Mutating a minibinder against an MIP18 family-like protein

Target, an MIP18 family-like domain-containing protein from Acidimicrobiales: MSAPITGGETFSLASESAVVNATWSALSTVYDPELCLDVVSLGLVYDVRGNDTEVHVELTLTTPGCPASESLPAMARAAISEALGNKVAVDVRVVWDPPWSPAMMTETAARSLGFRGR

Starting binder, 91 residues: QYSEKEIEEIIKEVDEILYGFDEEMKEAGRAYAKYILKYIKKMPVEEALEYIKFMINVHLKKIKDPNVSFIKKNYYKTRLVGFKEALEVLQ

Predicted structure:
Amino acid sequence: MSAPITGGETFSLASESAVVNATWSALSTVYDPELCLDVVSLGLVYDVRGNDTEVHVELTLTTPGCPASESLPAMARAAISEALGNKVAVDVRVVWDPPWSPAMMTETAARSLGFRGR
Amino acid sequence: QYSEKEIEEIIKEVDEILYGFDEEMKEAGRAYAKYILKYIKKMPVEEALEYIKFMINVHLKKIKDPNVSFIKKNYYKTRLVGFKEALEVLQ
Repeated sequence: MSAPITGGETFSLASESAVVNATWSALSTVYDPELCLDVVSLGLVYDVRGNDTEVHVELTLTTPGCPASESLPAMARAAISEALGNKVAVDVRVVWDPPWSPAMMTETAARSLGFRGR
Repeated sequence: QYSEKEIEEIIKEVDEILYGFDEEMKEAGRAYAKYILKYIKKMPVEEALEYIKFMINVHLKKIKDPNVSFIKKNYYKTRLVGFKEALEVLQ
């Protein structure tokens, strides 16, 4: 990947895009322990926003009350921090609205798990 | 979108898989159904049925997989009890 090629304000916008892109990539390495696919392919990442000083992620879960899924926010924070370095504050929130559905998965993930709804 | 026949076939397959499954573990699965039902009350009924059907199918695949350990199969069976009970309530 290359650094932004334009001036300071444009650098800030390109830096925000690069941070958000790196965050999405990091989240692709985080696996749901029940369905055994990454949280991005499963459609569990509802929002990623940030700049070169902070990142905010809204993450949902496939199943409420599942102890195995309680580690996902911590795993996501760790993966993002490793990718962005310790100078970027990382906030991962678990959200429940809207509830997750299999239709939120990528087409490839849906086929892998045998879902044909969409 | 969902036929009553399709749902009946799903329940029949689940009942066959759960035949003879430990009663204490079934009770844990029934307790889990309460969490599932609270969760899906936020969904339109068609989305709730789609979600439950999907989760049942994934768990059935894991239970039938010869590479999945006996302990993990019991875990999936316990959860399957919960999803089955939630499906029956939606009927």

The site lay mostly on target loops: P33–L35, T60–C66, and a stretch from W96 to R118 that included P99, W100, P102, M105, L113 and F115. The binder faced it with helices 2, 3 and 4. All structures and changes in binding described here were computed, not measured. Each design was made from the running best, initially the starting binder, and mutations always refer to binder residues.

Design 1. E50D+M55L+H59K+R79W vs. the running best: predicted binding favored the running best. On helices 3 and 4, E50 had formed a salt bridge with target R118, M55 had grazed the target, H59 had hydrogen-bonded to target E34, and R79 had bonded to target E34 and T63. The variant could not be placed reliably. Disturbing those polar contacts may have hurt, but no single mutation could be blamed.

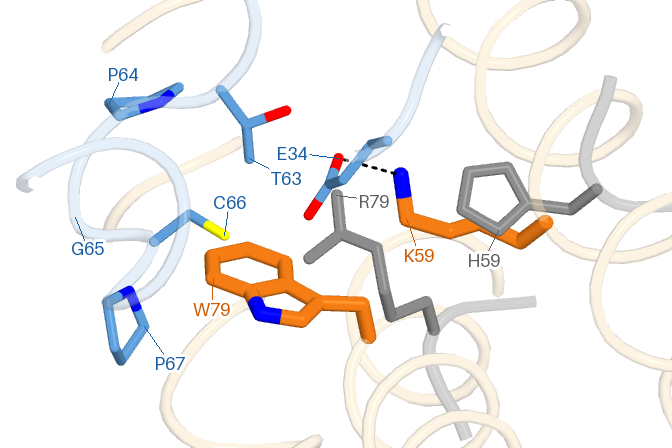
R79W and H59K near target E34 and T63–P67, with old side chains gray, new ones orange and target residues blue. The close-ups each come from a single predicted structure, whose polar contacts are dashed; the description keeps to bonds found in a majority of the models.

Design 2. With Y39K, predicted binding went down sharply. On helix 2, Y39 had rested against target P64, W96 and P99 and hydrogen-bonded to the backbone of target W100. No dependable model of the new complex emerged. Aromatic rings fit well against prolines, and this version of the binder probably relied on that fit.

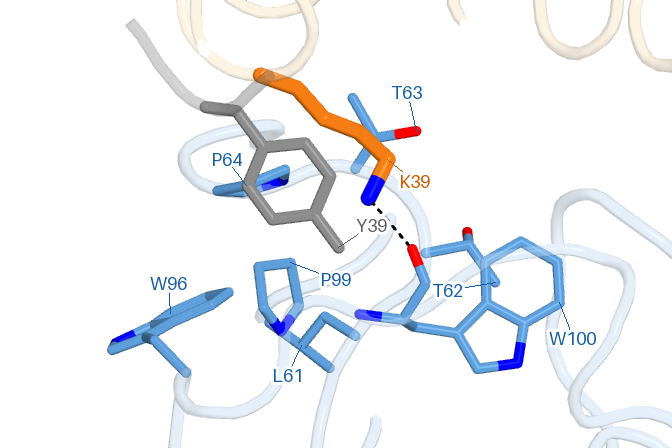
Y39K beside target P64, W96, P99 and W100.

Design 3. After R79N, predicted affinity was lower. R79 had reached from helix 4 to form a salt bridge with target E34 and a hydrogen bond with target T63. Asparagine is shorter and uncharged, which may have mattered in this background, though the variant's position was too uncertain to tell.

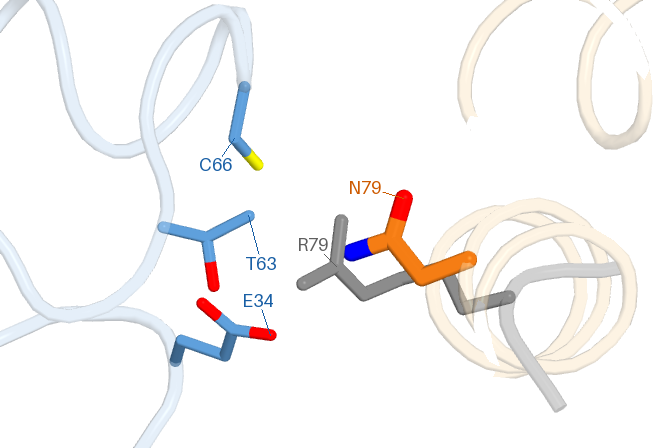
R79N with target E34, T63 and C66.

Design 4. E50T made the binder bind better in the prediction and gave the new running best. This helix 3 position lost its salt bridge to target R118 but stayed against target F115, while binder H59 added packing against target E34. The salt bridge was evidently dispensable, and a shorter side chain may have sat more comfortably beside the aromatic ring.

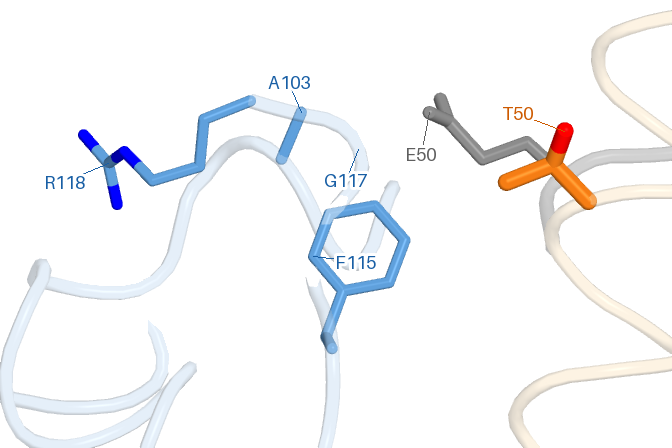
E50T near target F115 and R118.

Design 5. Y32F+Y51W+V58R+H59N vs. the running best: the predicted advantage in binding stayed with the running best. Y32 had touched target T63, Y51 had hydrogen-bonded to target T63 and the T62 backbone, V58 had met target L35, and H59 had bonded to target E34. The new contacts could not be determined. Losing the Y51 hydroxyl or putting a charge beside a leucine could have hurt, but neither was tested alone.

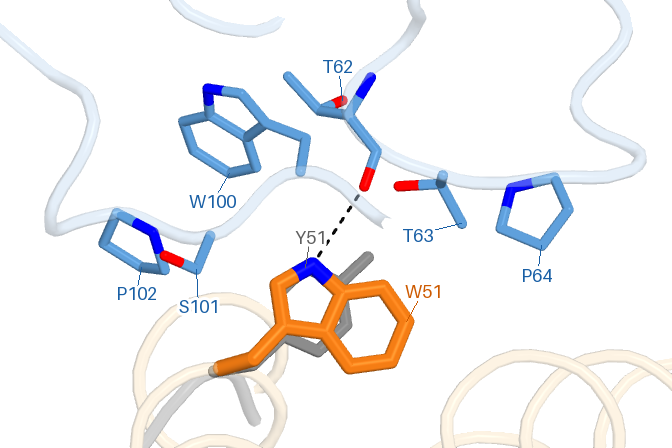
Y51W among target T62, T63, W100 and P102.

Design 6. With Y32S, predicted binding went up, and the mutation was kept. Y32 on helix 2 had leaned on target T63, whereas serine made no lasting contact. Elsewhere, binder F83 now met target T63, Y51 settled against target T62, and Y76 hydrogen-bonded to the backbone of target E34. Removing the bulky ring seemed to let helices 3 and 4 seat more closely.

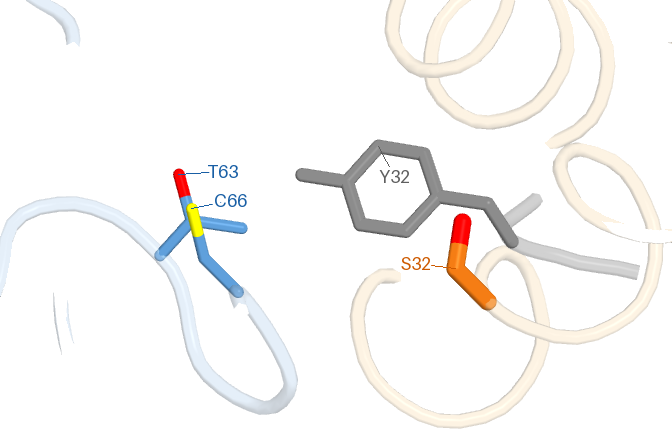
Y32S beside target T63 and C66.

Design 7. After Q1N+Y39K+T78S+R79N, predicted affinity was higher, and all four were carried forward. Positions 1 and 78 had no stable target contact before or after. K39 kept target P64 and the bond to the W100 backbone but lost W96 and P99. N79 only grazed target E34 and C66, giving up the arginine's bonds, while binder E47 gained contact with target S101. These contacts did not explain the improvement. Y39K and R79N had each lost on the starting binder, so their effects apparently depended on the surrounding sequence.

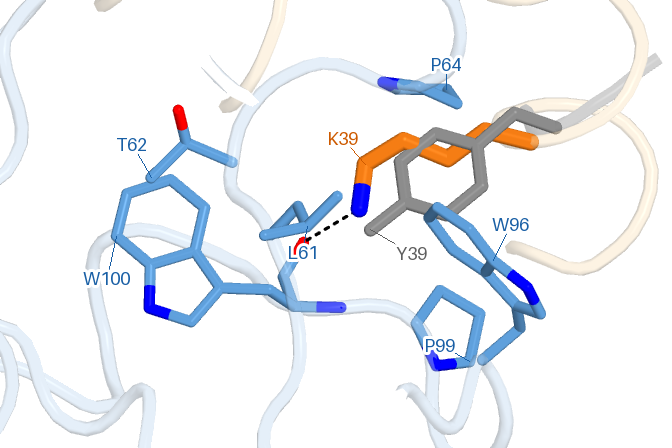
Y39K with target T62, P64, W96, P99 and W100.

Design 8. F83L made the binder a far worse partner in the prediction. F83 on helix 4 had lain against target T63 since design 6, and with leucine there the complex could not be modelled convincingly. Leucine is also hydrophobic, so the size or flat shape of the ring was probably what counted, at the interface or within the binder's own fold.

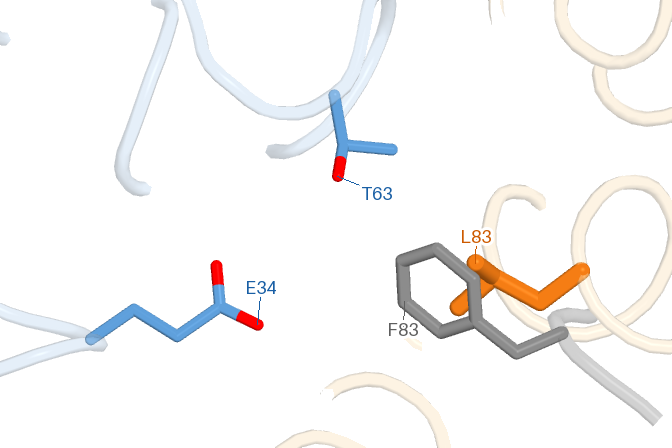
F83L near target E34 and T63.

Design 9. K39R+I71E+Y76A vs. the running best: predicted binding favored the variant, which became the running best. R39 traded the lysine's bond to target W100 for hydrogen bonds to target T60 and the L61 and T62 backbone, while lying against P64, P99 and W100. Position 71 made no regular contact either way, and A76 lost the tyrosine's hold on target E34. Binder H59 also left target E34, while binder K62 bonded to its backbone. Arginine's branched head can donate to several oxygens at once, making it a likely contributor, although the three mutations were not separated.

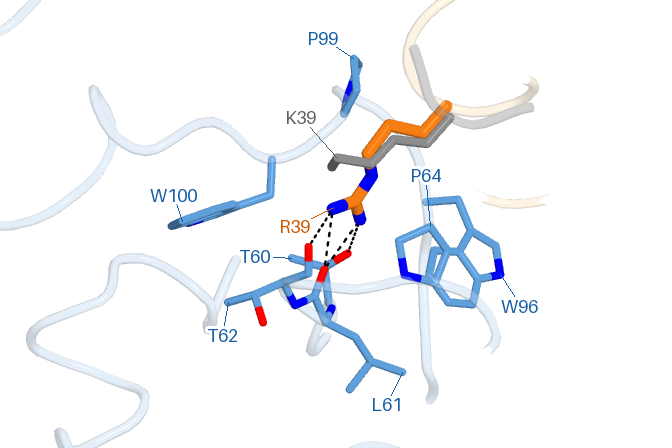
K39R among target T60, L61, T62, P64, P99 and W100.

Design 10. With S32L+M43K+T50E+Y51F, predicted binding fell steeply, leaving no trustworthy arrangement of the complex. S32 had brushed target P64 and G65, the loop residue M43 had covered target P99, T50 had met target F115, and Y51 had bonded to the target T62 backbone. The set restored bulk at 32, charged position 43, reversed design 4 and removed the Y51 hydroxyl. Any of these could have contributed.

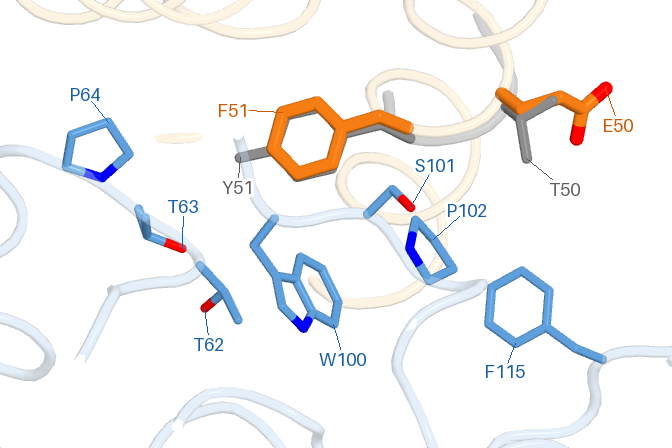
Y51F and T50E near target T62, W100, P102 and F115.

Design 11. After F54V, predicted affinity was much lower. F54 on helix 3 had occupied a hydrophobic patch formed by target L35, W100, P102, M105, L113 and F115. The variant had no well-defined placement. Valine kept the nonpolar character but was presumably too small to span that patch.

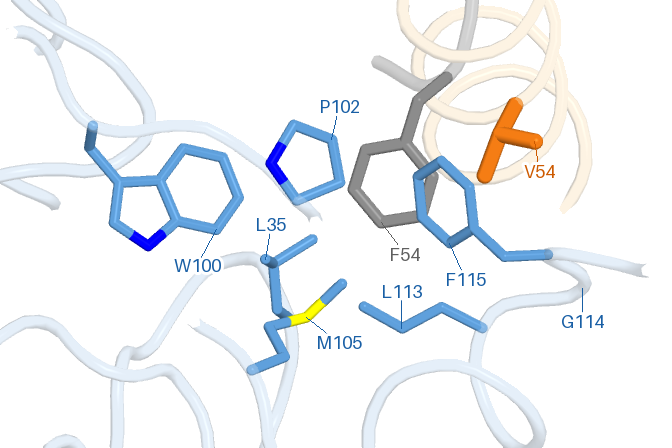
F54V amid target L35, W100, P102, M105, L113 and F115.

Design 12. R39D made the binder bind worse, as modelled. Aspartate still touched target P64 and P99, but lost target W100 and the hydrogen bonds to T60, L61 and T62. A short carboxylate cannot donate to backbone carbonyls, so this single mutation supported the idea that the arginine's reach and donor groups mattered.

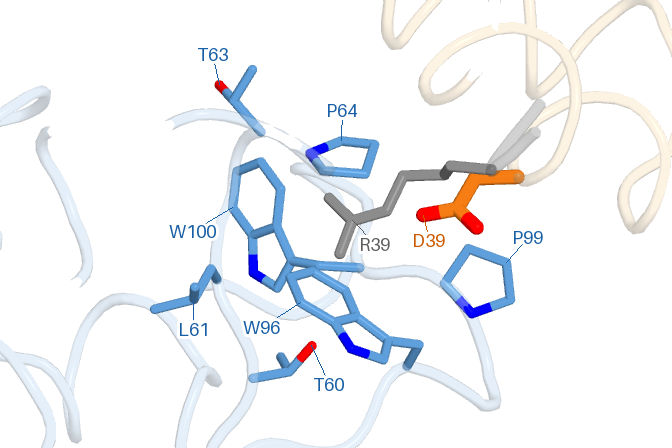
R39D with target T60, L61, P64, P99 and W100.

Design 13. R39H+K42V+M55Q vs. the running best: advantage to the running best in predicted binding. H39 kept target P64 and P99 and bonded to the W100 backbone instead of T60–T62. V42, on helix 2, kept target P99 but lost a salt bridge to target D97. Q55 exchanged contact with target L35 for hydrogen bonds to target T63 and the T62 backbone, and binder E47 bonded to target S101. The new bonds apparently did not repay the losses.

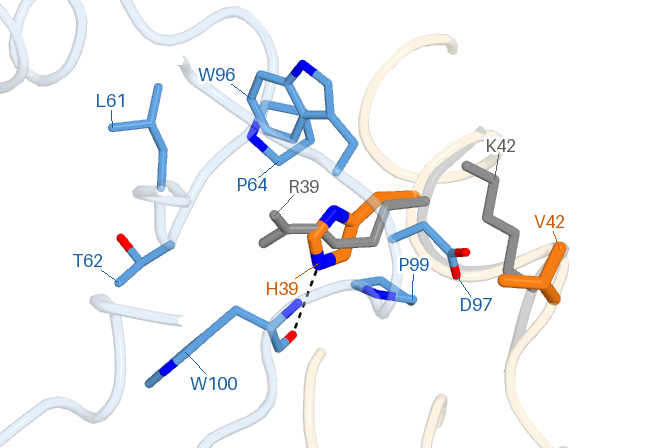
R39H and K42V near target T62, P64, D97, P99 and W100.

Design 14. With F54S, predicted binding dropped a long way, and the variant could not be positioned with any certainty. Small, polar serine would have left the hydrophobic surface around target L35, W100 and F115 largely uncovered, consistent with the valine result.

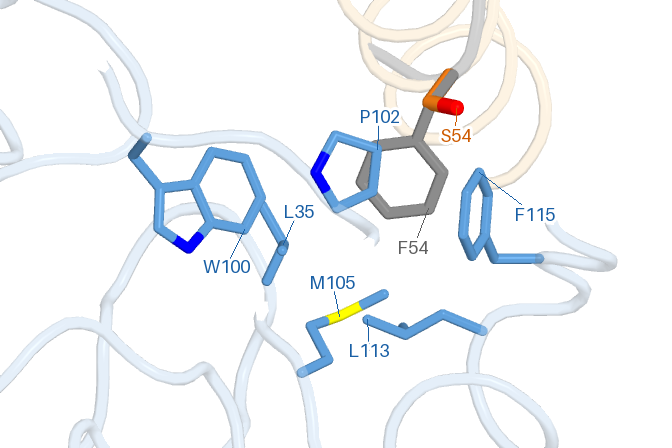
F54S, laid onto the earlier design's pose, with target L35, W100, P102, M105, L113 and F115.

Design 15. After T50D, predicted affinity was about the same, so threonine stayed. Both side chains rested against target F115. Since aspartate was tolerated, the drawback of the original glutamate was more likely its length than its negative charge.

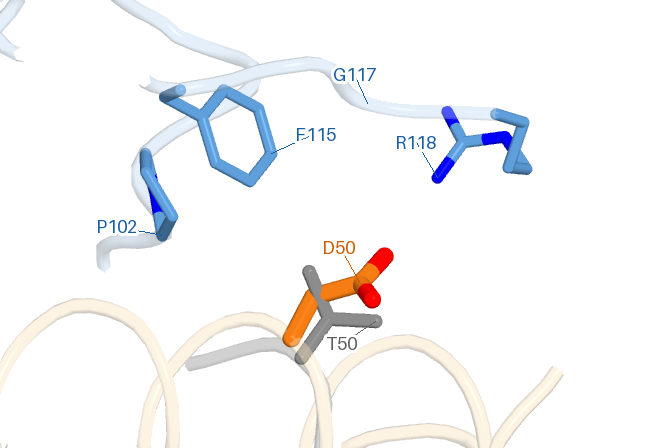
T50D beside target P102, F115 and R118.

Design 16. Y35G made little difference to predicted binding and was not kept. Binder Y35, on helix 2, had covered target P64 and G65, whereas glycine only skimmed P64. That packing seemed to add little, a reminder that a visible contact need not be an important one.

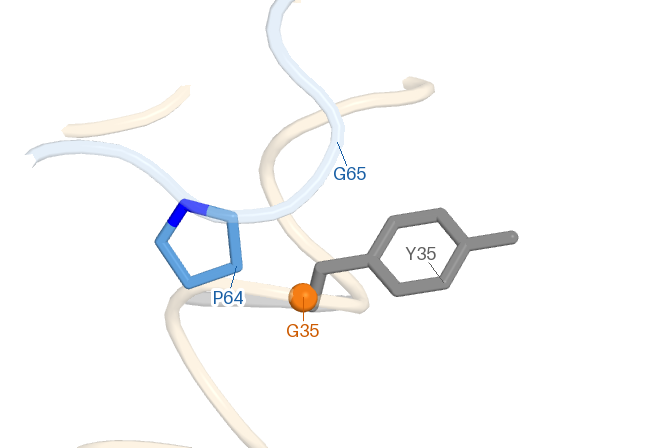
Y35G next to target P64 and G65.

Design 17. N1Q+R39Y+E85K vs. the running best: a large predicted binding advantage to the running best. Positions 1 and 85 had no persistent target contact in either form. Y39 met target P99 and bonded to the W100 backbone, but lost P64 and the bonds to T60–T62. Binder Y35 also left target G65, K42 lost its salt bridge to target D97, and F83 left target T63. R39Y was the likeliest cause, though not isolated: the tyrosine that had served the starting binder seemed to fit this interface poorly.

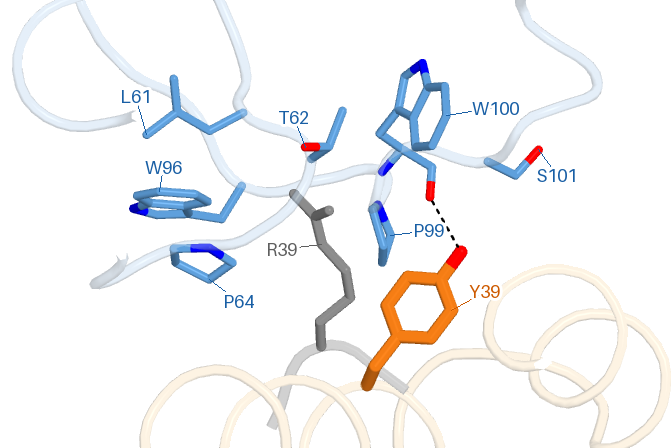
R39Y among target L61, T62, P64, P99 and W100.

Design 18. With F54D, predicted binding went down heavily, and no credible bound model resulted. The mutation removed the ring from the hydrophobic patch around target W100 and F115 and offered a charge that would probably be costly to bury there.

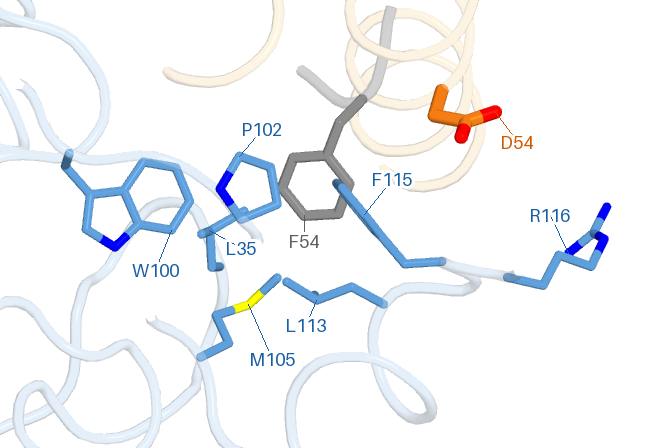
F54D with target L35, W100, P102, M105, L113 and F115.

The best overall was design 9, with a confidently modelled interface and far better predicted binding than the start. Relative to the starting binder it carried Q1N+Y32S+Y39R+E50T+I71E+Y76A+T78S+R79N.

Final binder: NYSEKEIEEIIKEVDEILYGFDEEMKEAGRASAKYILKRIKKMPVEEALTYIKFMINVHLKKIKDPNVSFEKKNYAKSNLVGFKEALEVLQ

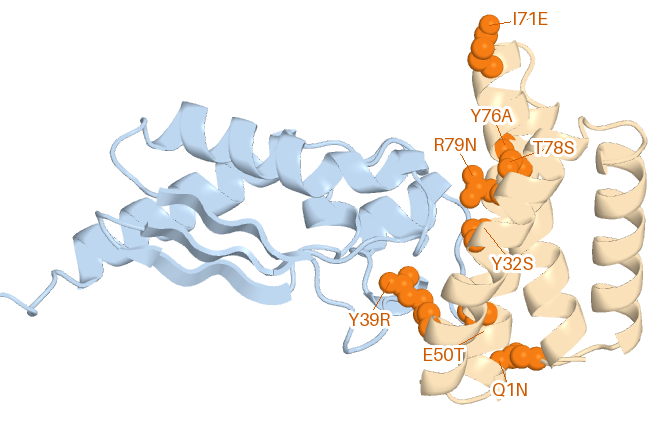
The whole final complex, with the target pale blue, the binder pale orange and side chains that differ from the start as orange spheres.

Against this target, the predictions favored an interface carried by binder positions 54, 83 and 39. They favored phenylalanine at 54 across the target's hydrophobic patch, and another at 83 against target T63. In the final background, position 39 did best as arginine, lying against target P64 and P99 while hydrogen-bonding to T60–T62. Smaller side chains were preferred nearby: serine at 32, and threonine or aspartate at 50.

Supporting contacts came from binder K42 at target D97, M43 at target P99, Y51 at the target T62 backbone, M55 and V58 at target L35, and K62 and N79 at target E34. Their individual worth in the final design was not established, while the ring of binder Y35 appeared expendable.

The predictions disfavored small or charged residues at 54, leucine at 83, aspartate at 39, and the original tyrosine at 32 and glutamate at 50. Preferences at 39 and 79 appeared to depend on context, so a mutation that lost on one version of the binder could still belong to a better design later.